Side-chain replacements in a minibinder against a bacterial deoxynucleoside kinase

The target was a bacterial deoxynucleoside kinase, an enzyme that phosphorylates deoxynucleosides. Its site was a mostly helical patch of hydrophobic side chains bordered by charged ones.

Target sequence: MAELVMTSPTRHFIALAGNIGAGKSTAAKIIARHFGCELFHEPVVDNRFLRDYYGDMTRWSFTLQMEFLLRRVEHHGQIDRMRASCVQDRTLIEDPEIFAKYLHGLGHMTDNELDLYFDFFKRFNHTIRQPNKVILLHTPDTRVLLKRIAERGREEERGITTDFLRGLNGYYETFAQVARRKYNLDVLEIDVTSRDFRSGQERKRFLEEVAEFIHRDLARNEELPLAMDSEAD

Starting 84-residue minibinder: MSEDEKKEAMKKLLLEIMKKFLKLFKKMEYSENVEKMVKELIELLKELKERYGLEDDEEFNELIKEYEELDEYMKYLRRKRRRR

Here is the predicted structure of the unmutated complex.
């Protein structure tokens, strides 16, 4: 086991997925601290765009989605150069598969805007390193999410309605299947309805689940002709 | 809004967005993936030019030229960073 780790540059790219309020930021910090990973926070966009978006979602939803994609390009450029293992707060594929589709379904993005957004996304997605492990934090109970959002007290989240959050949550119910089948991603699903990762005992349980998930496919690496079978050591 | 007005609005938005991407790429550190991204966007811009009938649009063609110049610069950077 120690010999395998020393001869293989096992660089994990772990990504967290989950609705607003699911605990992704806390989970990502816990993973980064425990496993010694570099932490990539959810992208930040210019407040001027956020103000415009909240003032007129139909006019600005496509622009906001493209601004997030711009930040993703920058972020993934950094991840691609990273030699250490990393953990990312929110997957790239959530942006098109959940947020863009939901905004389109609400009438805030046109068919042409959605198609164009996907044209850009697909082009970028082909050029980046993909997460090898995805952890989905999910709850069917949107009241849990609303409570956690209220406890955070973030100004930009004050306008989130129960209906908006419930609609997003519907997309998360099928996210694991989409990620696995359409994007070939390895996903661990964790029900966070009654879990508080800030609790020491719950944190330990969570980290044990993550460790098991990360190491679950070690024999799989032995089956594939990887760079470490060449003179890559 | 007429179909022509929708098309023109989309062009303006696309130009604004692509200029932001261009500015970002000019500031980013070189990597093979960044070079690939620039190449992919050049291909996408050419597809969109045809899709929206912009073959004679001077501003759009100039934007593509700027991306192509950036691609050549990244090719130059790649050669300078290689050890072979």
């Amino acid at each position: 086991m120690a010999e395998l780790v020393m001869t293989s540059p096992t660089r994990h790219f772990i990504a967290l997925a989950g609705n607003i309020g699911a605990g992704k930021s806390t989970a990502a910090k816990i993973i980064a601290r425990h496993f010694g990973c570099e932490l990539f926070h959810e992208p930040v966009v210019d407040n001027r765009f956020l103000r415009d978006y909240y003032g007129d979602m139909t006019r600005w939803s496509f622009t906001l989605q493209m601004e997030f994609l711009l930040r993703r390009v920058e972020h993934h450029g950094q991840i691609d150069r990273m030699r250490a293992s990393c953990v990312q707060d929110r997957t790239l594929i959530e942006d098109p598969e959940i947020f863009a589709k939901y905004l389109h379904g609400l009438g805030h993005m046109t068919d042409n805007e959605l198609d164009l957004y996907f044209d850009f996304f697909k082009r970028f997605n082909h050029t980046i390193r993909q997460p090898n492990k995805v952890i989905l934090l999910h709850t069917p109970d949107t009241r849990v999410l609303l409570k956690r959002i209220a406890e955070r007290g973030r100004e930009e989240e004050r306008g989130i309605t129960t209906d908006f959050l419930r609609g997003l949550n519907g997309y998360y119910e099928t996210f694991a299947q989409v990620a696995r089948r359409k994007y070939n991603l390895d996903v661990l699903e964790i029900d966070v309805t009654s879990r508080d990762f800030r609790s020491g005992q719950e944190r330990k349980r969570f980290l044990e689940e993550v460790a098991e998930f990360i190491h679950r496919d070690l024999a799989r690496n032995e089956e594939l002709p990887l760079a470490m079978d060449s003179e890559a050591d | 809004m007429s179909e022509d007005e929708k098309k023109e609005a989309m062009k303006k938005l696309l130009l604004e967005i692509m200029k932001k991407f261009l500015k970002l790429f000019k500031k980013m550190e070189y990597s093979e993936n960044v070079e690939k991204m620039v190449k992919e966007l050049i291909e996408l811009l050419k597809e969109l030019k045809e899709r929206y009938g912009l073959e004679d649009d001077e501003e759009f063609n100039e934007l593509i030229k700027e991306y192509e110049e950036l691609d050549e610069y990244m090719k130059y950077l790649r050669r300078k960073r290689r050890r072979r």

The binder laid two helices and their connecting loop over the site. Each new design was built on the best so far, called the working design. All structures and outcomes here were computed, and none was checked by experiment.

With p.Leu14Phe/p.Glu43Arg applied, predicted binding was greatly reduced. Leu14, in the binder's first helix, had rested against target Leu116 and Phe120, whereas phenylalanine reached only Leu116. In the second helix, Arg43 gave up a salt bridge to target Arg123 and hardly met it. Binder Phe21 and Leu41 also lost target Phe124. Either replacement could have been responsible.

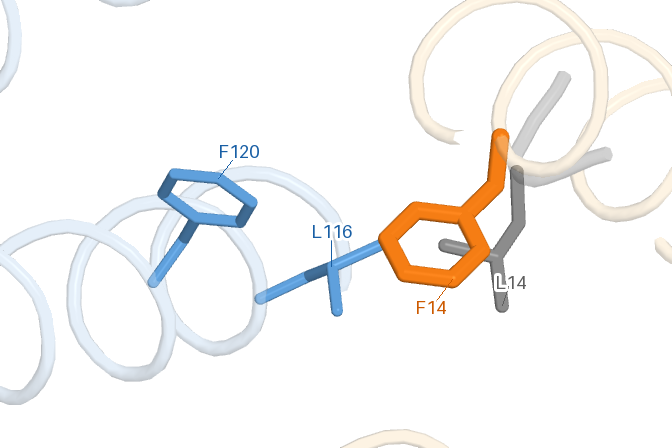
Binder p.Leu14Phe near target Leu116 and Phe120, with the old side chain gray, the new one orange and target residues blue. In every panel, a dashed line is a polar contact in that particular model; the text goes by what most predictions agree on, which may be fewer bonds.

Next came p.Met37Gln, and predicted affinity improved. This second-helix position stayed against target Phe124 and Thr127, and the new amide added a hydrogen bond to Thr127, which may have helped in this background. This became the working design.

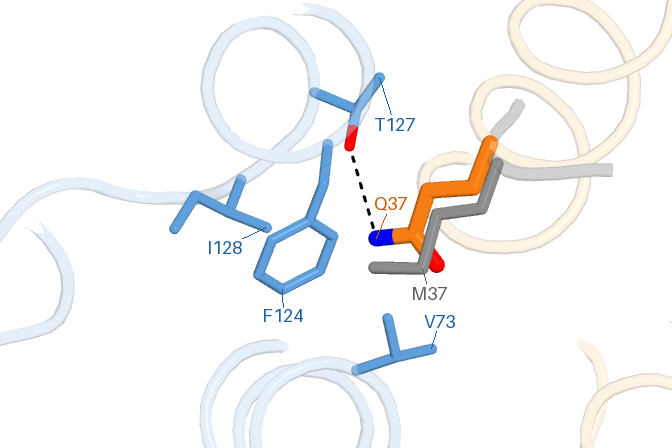
Binder p.Met37Gln among target Val73, Phe124, Thr127 and Ile128.

The design with p.Leu13Tyr/p.Gln37Lys was predicted to be strongly affinity-reducing. Binder Leu13 had touched target Phe62, and Gln37 had bonded to target Thr127, but the variant could not be placed reliably. Putting a hydroxyl or a charge beside hydrophobic surface may have been costly.

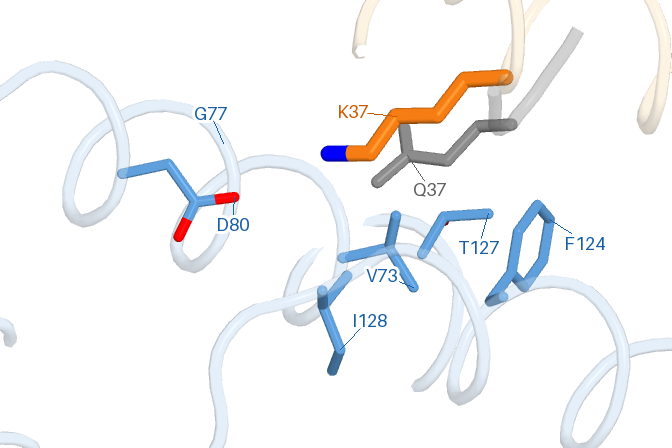
Binder p.Gln37Lys near target Val73, Asp80, Phe124 and Thr127.

With p.Leu41Ile/p.Glu47Ser, the binder was expected to rank far below the working design. In the second helix, Ile41 still met target Phe120, although binder Phe21 no longer did. The short, neutral Ser47 lost the salt bridge to target Arg123. The packing and charge effects could not be separated.

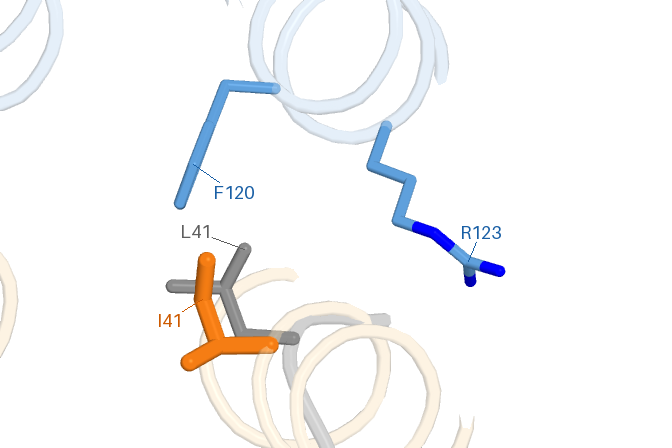
Binder p.Leu41Ile beside target Phe120 and Arg123.

With p.Leu41Phe alone, modelled binding was enhanced. Leucine had reached only target Phe120 in the working design, while the ring spanned Phe120 and Phe124, probably filling this aromatic patch more completely. The replacement was carried forward.

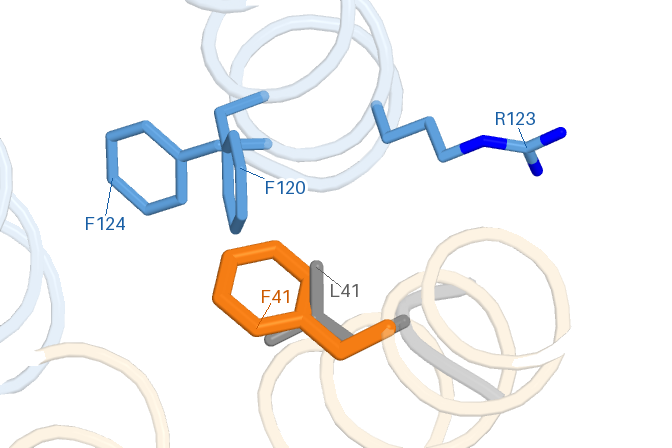
Binder p.Leu41Phe beside target Phe120, Arg123 and Phe124.

The next design carried p.Phe41Asp/p.Glu47Ala, and predicted affinity worsened sharply. No dependable pose emerged. The replacements removed both the ring against target Phe120 and Phe124 and the salt bridge to target Arg123, and a carboxylate would presumably be expensive to bury among phenylalanines.

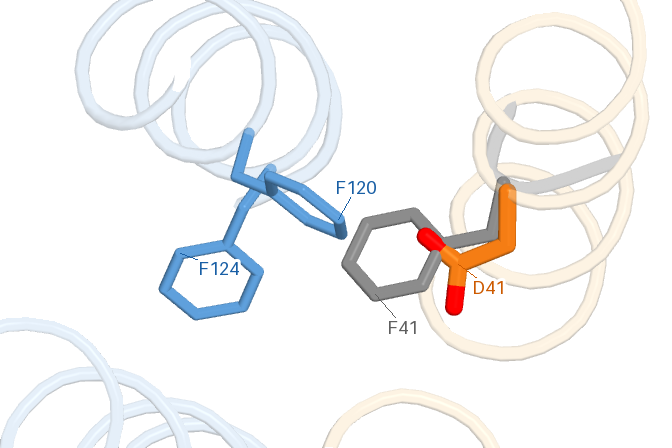
Binder p.Phe41Asp, overlaid on the earlier design's pose, with target Phe120 and Phe124.

The pair p.Asp4Glu/p.Gln37Met came out as affinity-enhancing in the predictions. Binder position 4, early in the first helix, had no stable target contact either way. Met37 kept target Phe124 and Thr127 but gave up the hydrogen bond. Elsewhere, binder Glu40 gained target His126, and binder Leu14 lost target Phe120. Since glutamine had previously beaten methionine, these contacts did not explain the gain; Glu4 or the presence of Phe41 in the binder may have mattered. Both replacements were kept.

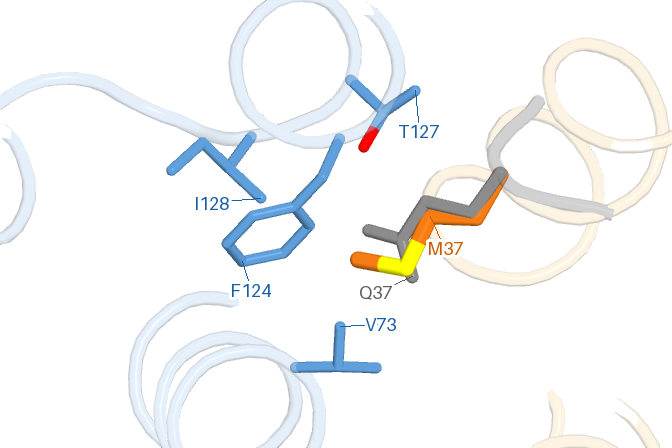
Binder p.Gln37Met among target Val73, Phe124, Thr127 and Ile128.

With p.Ile17Pro/p.Glu47Arg, the binder was predicted to fall far below the working design. Binder Ile17 had contacted target Phe62, Met66 and Phe120, while proline kept only Met66 and may have distorted the first helix. Binder Arg47 put a positive charge beside target Arg123, where there had been a salt bridge. Both changes plausibly hurt.

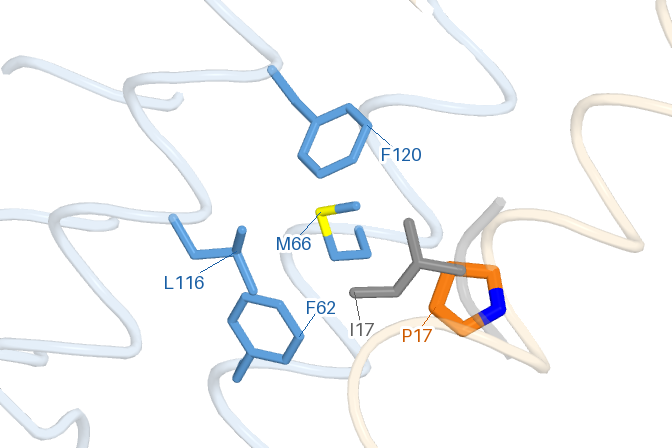
Binder p.Ile17Pro with target Phe62, Met66, Leu116 and Phe120.

With p.Glu29Asp applied, computed binding was roughly maintained. The shorter acid in the binder's loop still lay against target Arg81 and formed the salt bridge. The working design stayed as it was.

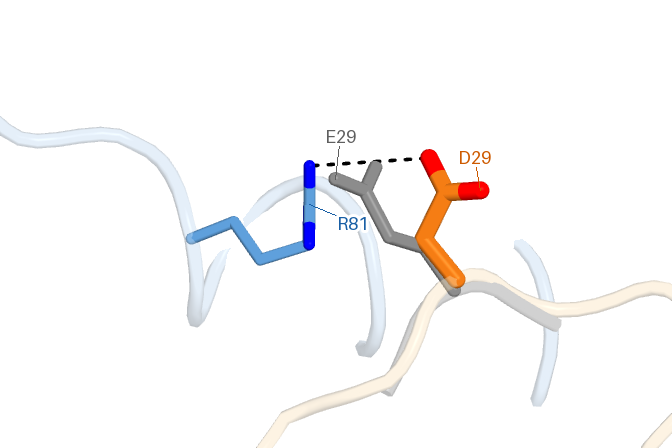
Binder p.Glu29Asp beside target Arg81.

Then came p.Lys36Glu, and predicted affinity held about level. This second-helix residue lost a hydrogen bond to the backbone of target His126 but stayed against Thr127. Binder Asn33 gained a bond to the target's Thr127 backbone, perhaps compensating. The replacement was not kept.

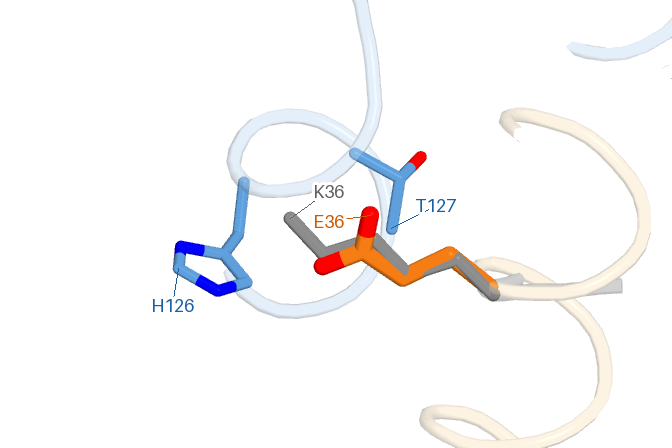
Binder p.Lys36Glu beside target His126 and Thr127.

The design with p.Lys20Arg/p.Glu47Gln was modelled as approximately affinity-neutral. In the first helix, Arg20 preserved the salt bridge to target Glu67 and the contact with Leu70, though it approached the target's positive Arg71. Binder Gln47 held target Arg123 through a hydrogen bond instead of a salt bridge. Neither was carried forward.

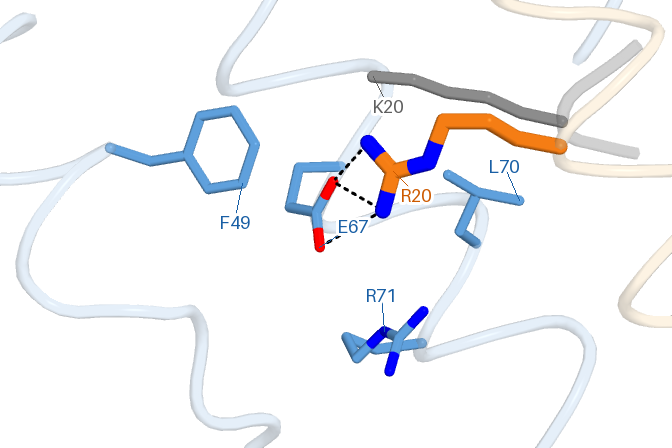
Binder p.Lys20Arg near target Phe49, Glu67, Leu70 and Arg71.

With p.Glu29Ile, the binder was expected to rank below the working design. Isoleucine made no lasting target contact, and binder Phe41 lost target Phe124, although binder Met37 gained target Val73. Given that aspartate was tolerated, this loop position seemed to prefer an acid opposite target Arg81.

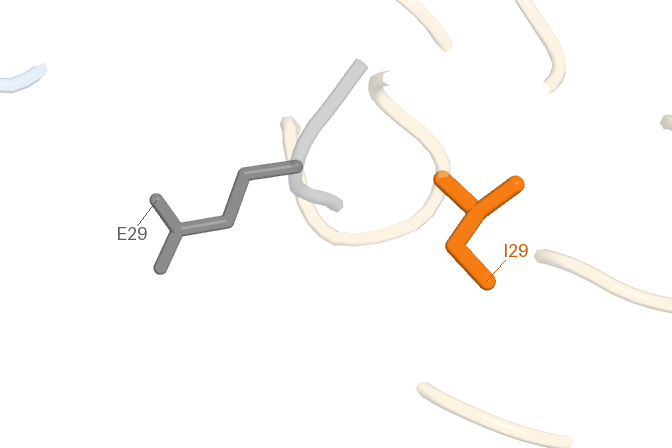
Binder p.Glu29Ile, with the old binder overlaid on the new pose and no target residue near enough to draw.

With p.Leu14Val applied, predicted binding was essentially unchanged. The smaller hydrophobic side chain still reached target Leu116, which apparently sufficed. The working design retained leucine.

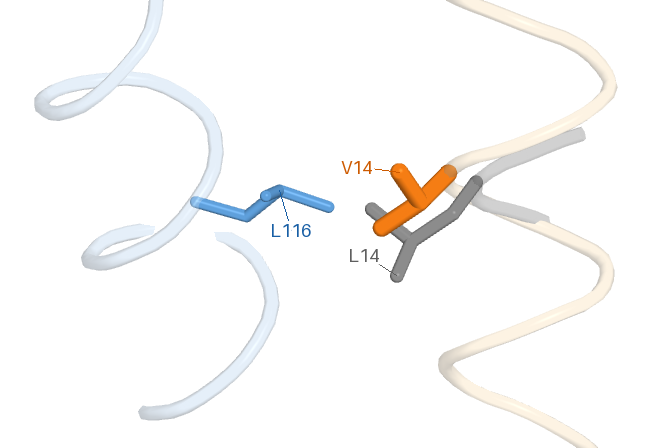
Binder p.Leu14Val beside target Leu116.

For p.Leu14Glu/p.Glu40Tyr, computed affinity worsened greatly. The variant's placement was too uncertain to read contacts from. It put a charge where binder Leu14 had met target Leu116, and removed the acid that had paired with target Arg123 and touched His126 and Thr127. Either could have contributed.

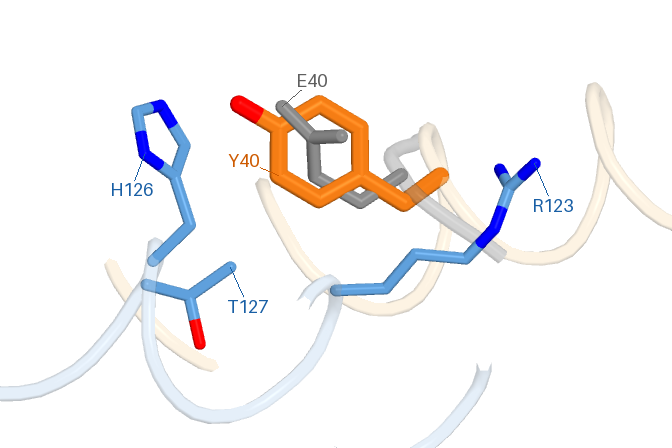
Binder p.Glu40Tyr near target Arg123, His126 and Thr127.

The pair p.Leu45Ala/p.Leu48Phe was predicted to be affinity-enhancing. In the second helix, Leu48 had touched only target Leu116, whereas phenylalanine also covered Asp119 and Phe120. Binder position 45 made no consistent target contact before or after. The broader packing was a plausible cause, but neither replacement was tried alone. Both were kept.

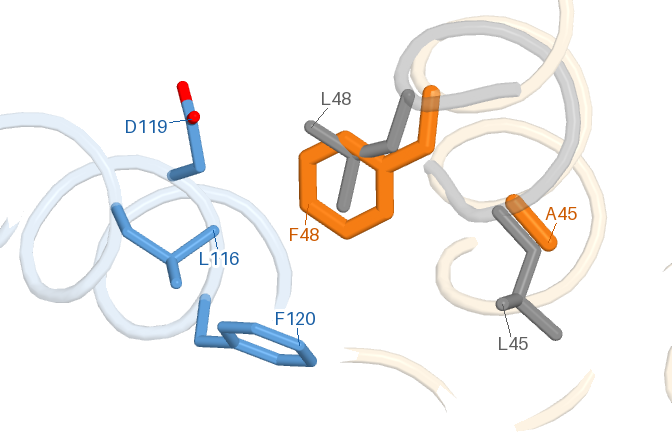
Binder p.Leu45Ala/p.Leu48Phe with target Leu116, Asp119 and Phe120.

That design was the best overall, with a confidently modelled interface and far better predicted binding than the start. It carried p.Asp4Glu/p.Leu41Phe/p.Leu45Ala/p.Leu48Phe, with position 37 back at methionine.

Final sequence: MSEEEKKEAMKKLLLEIMKKFLKLFKKMEYSENVEKMVKEFIELAKEFKERYGLEDDEEFNELIKEYEELDEYMKYLRRKRRRR

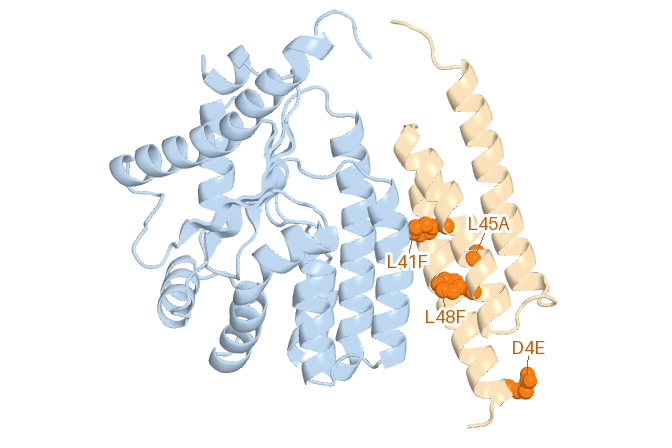
The whole final complex, with the target pale blue, the binder pale orange and side chains that differ from the start as orange spheres.

For this target, the predictions favored a hydrophobic center with matching charges around it. Binder Leu13, Ile17, Met18, Phe21, Leu24 and Phe25 covered the target surface around Phe62, Met66, Leu70, Val73 and Phe120. Phenylalanine was favored at binder position 41, against target Phe120 and Phe124, and, together with Ala45, at 48, against target Leu116 and Phe120. Binder position 14 accepted leucine or valine, and 37 accepted methionine or glutamine.

At the rim, the predictions favored an acid at binder position 29 for target Arg81, and glutamate at 40 and glutamate or possibly glutamine at 47 for target Arg123. Either lysine or arginine at binder position 20 paired with target Glu67, while binder position 36 tolerated charge reversal. They disfavored losing the loop's acid. On the less certain evidence of paired replacements, they also argued against charges at binder positions 14, 37 and 41, a bulky ring at 14, proline at 17, and positive charges facing target Arg123.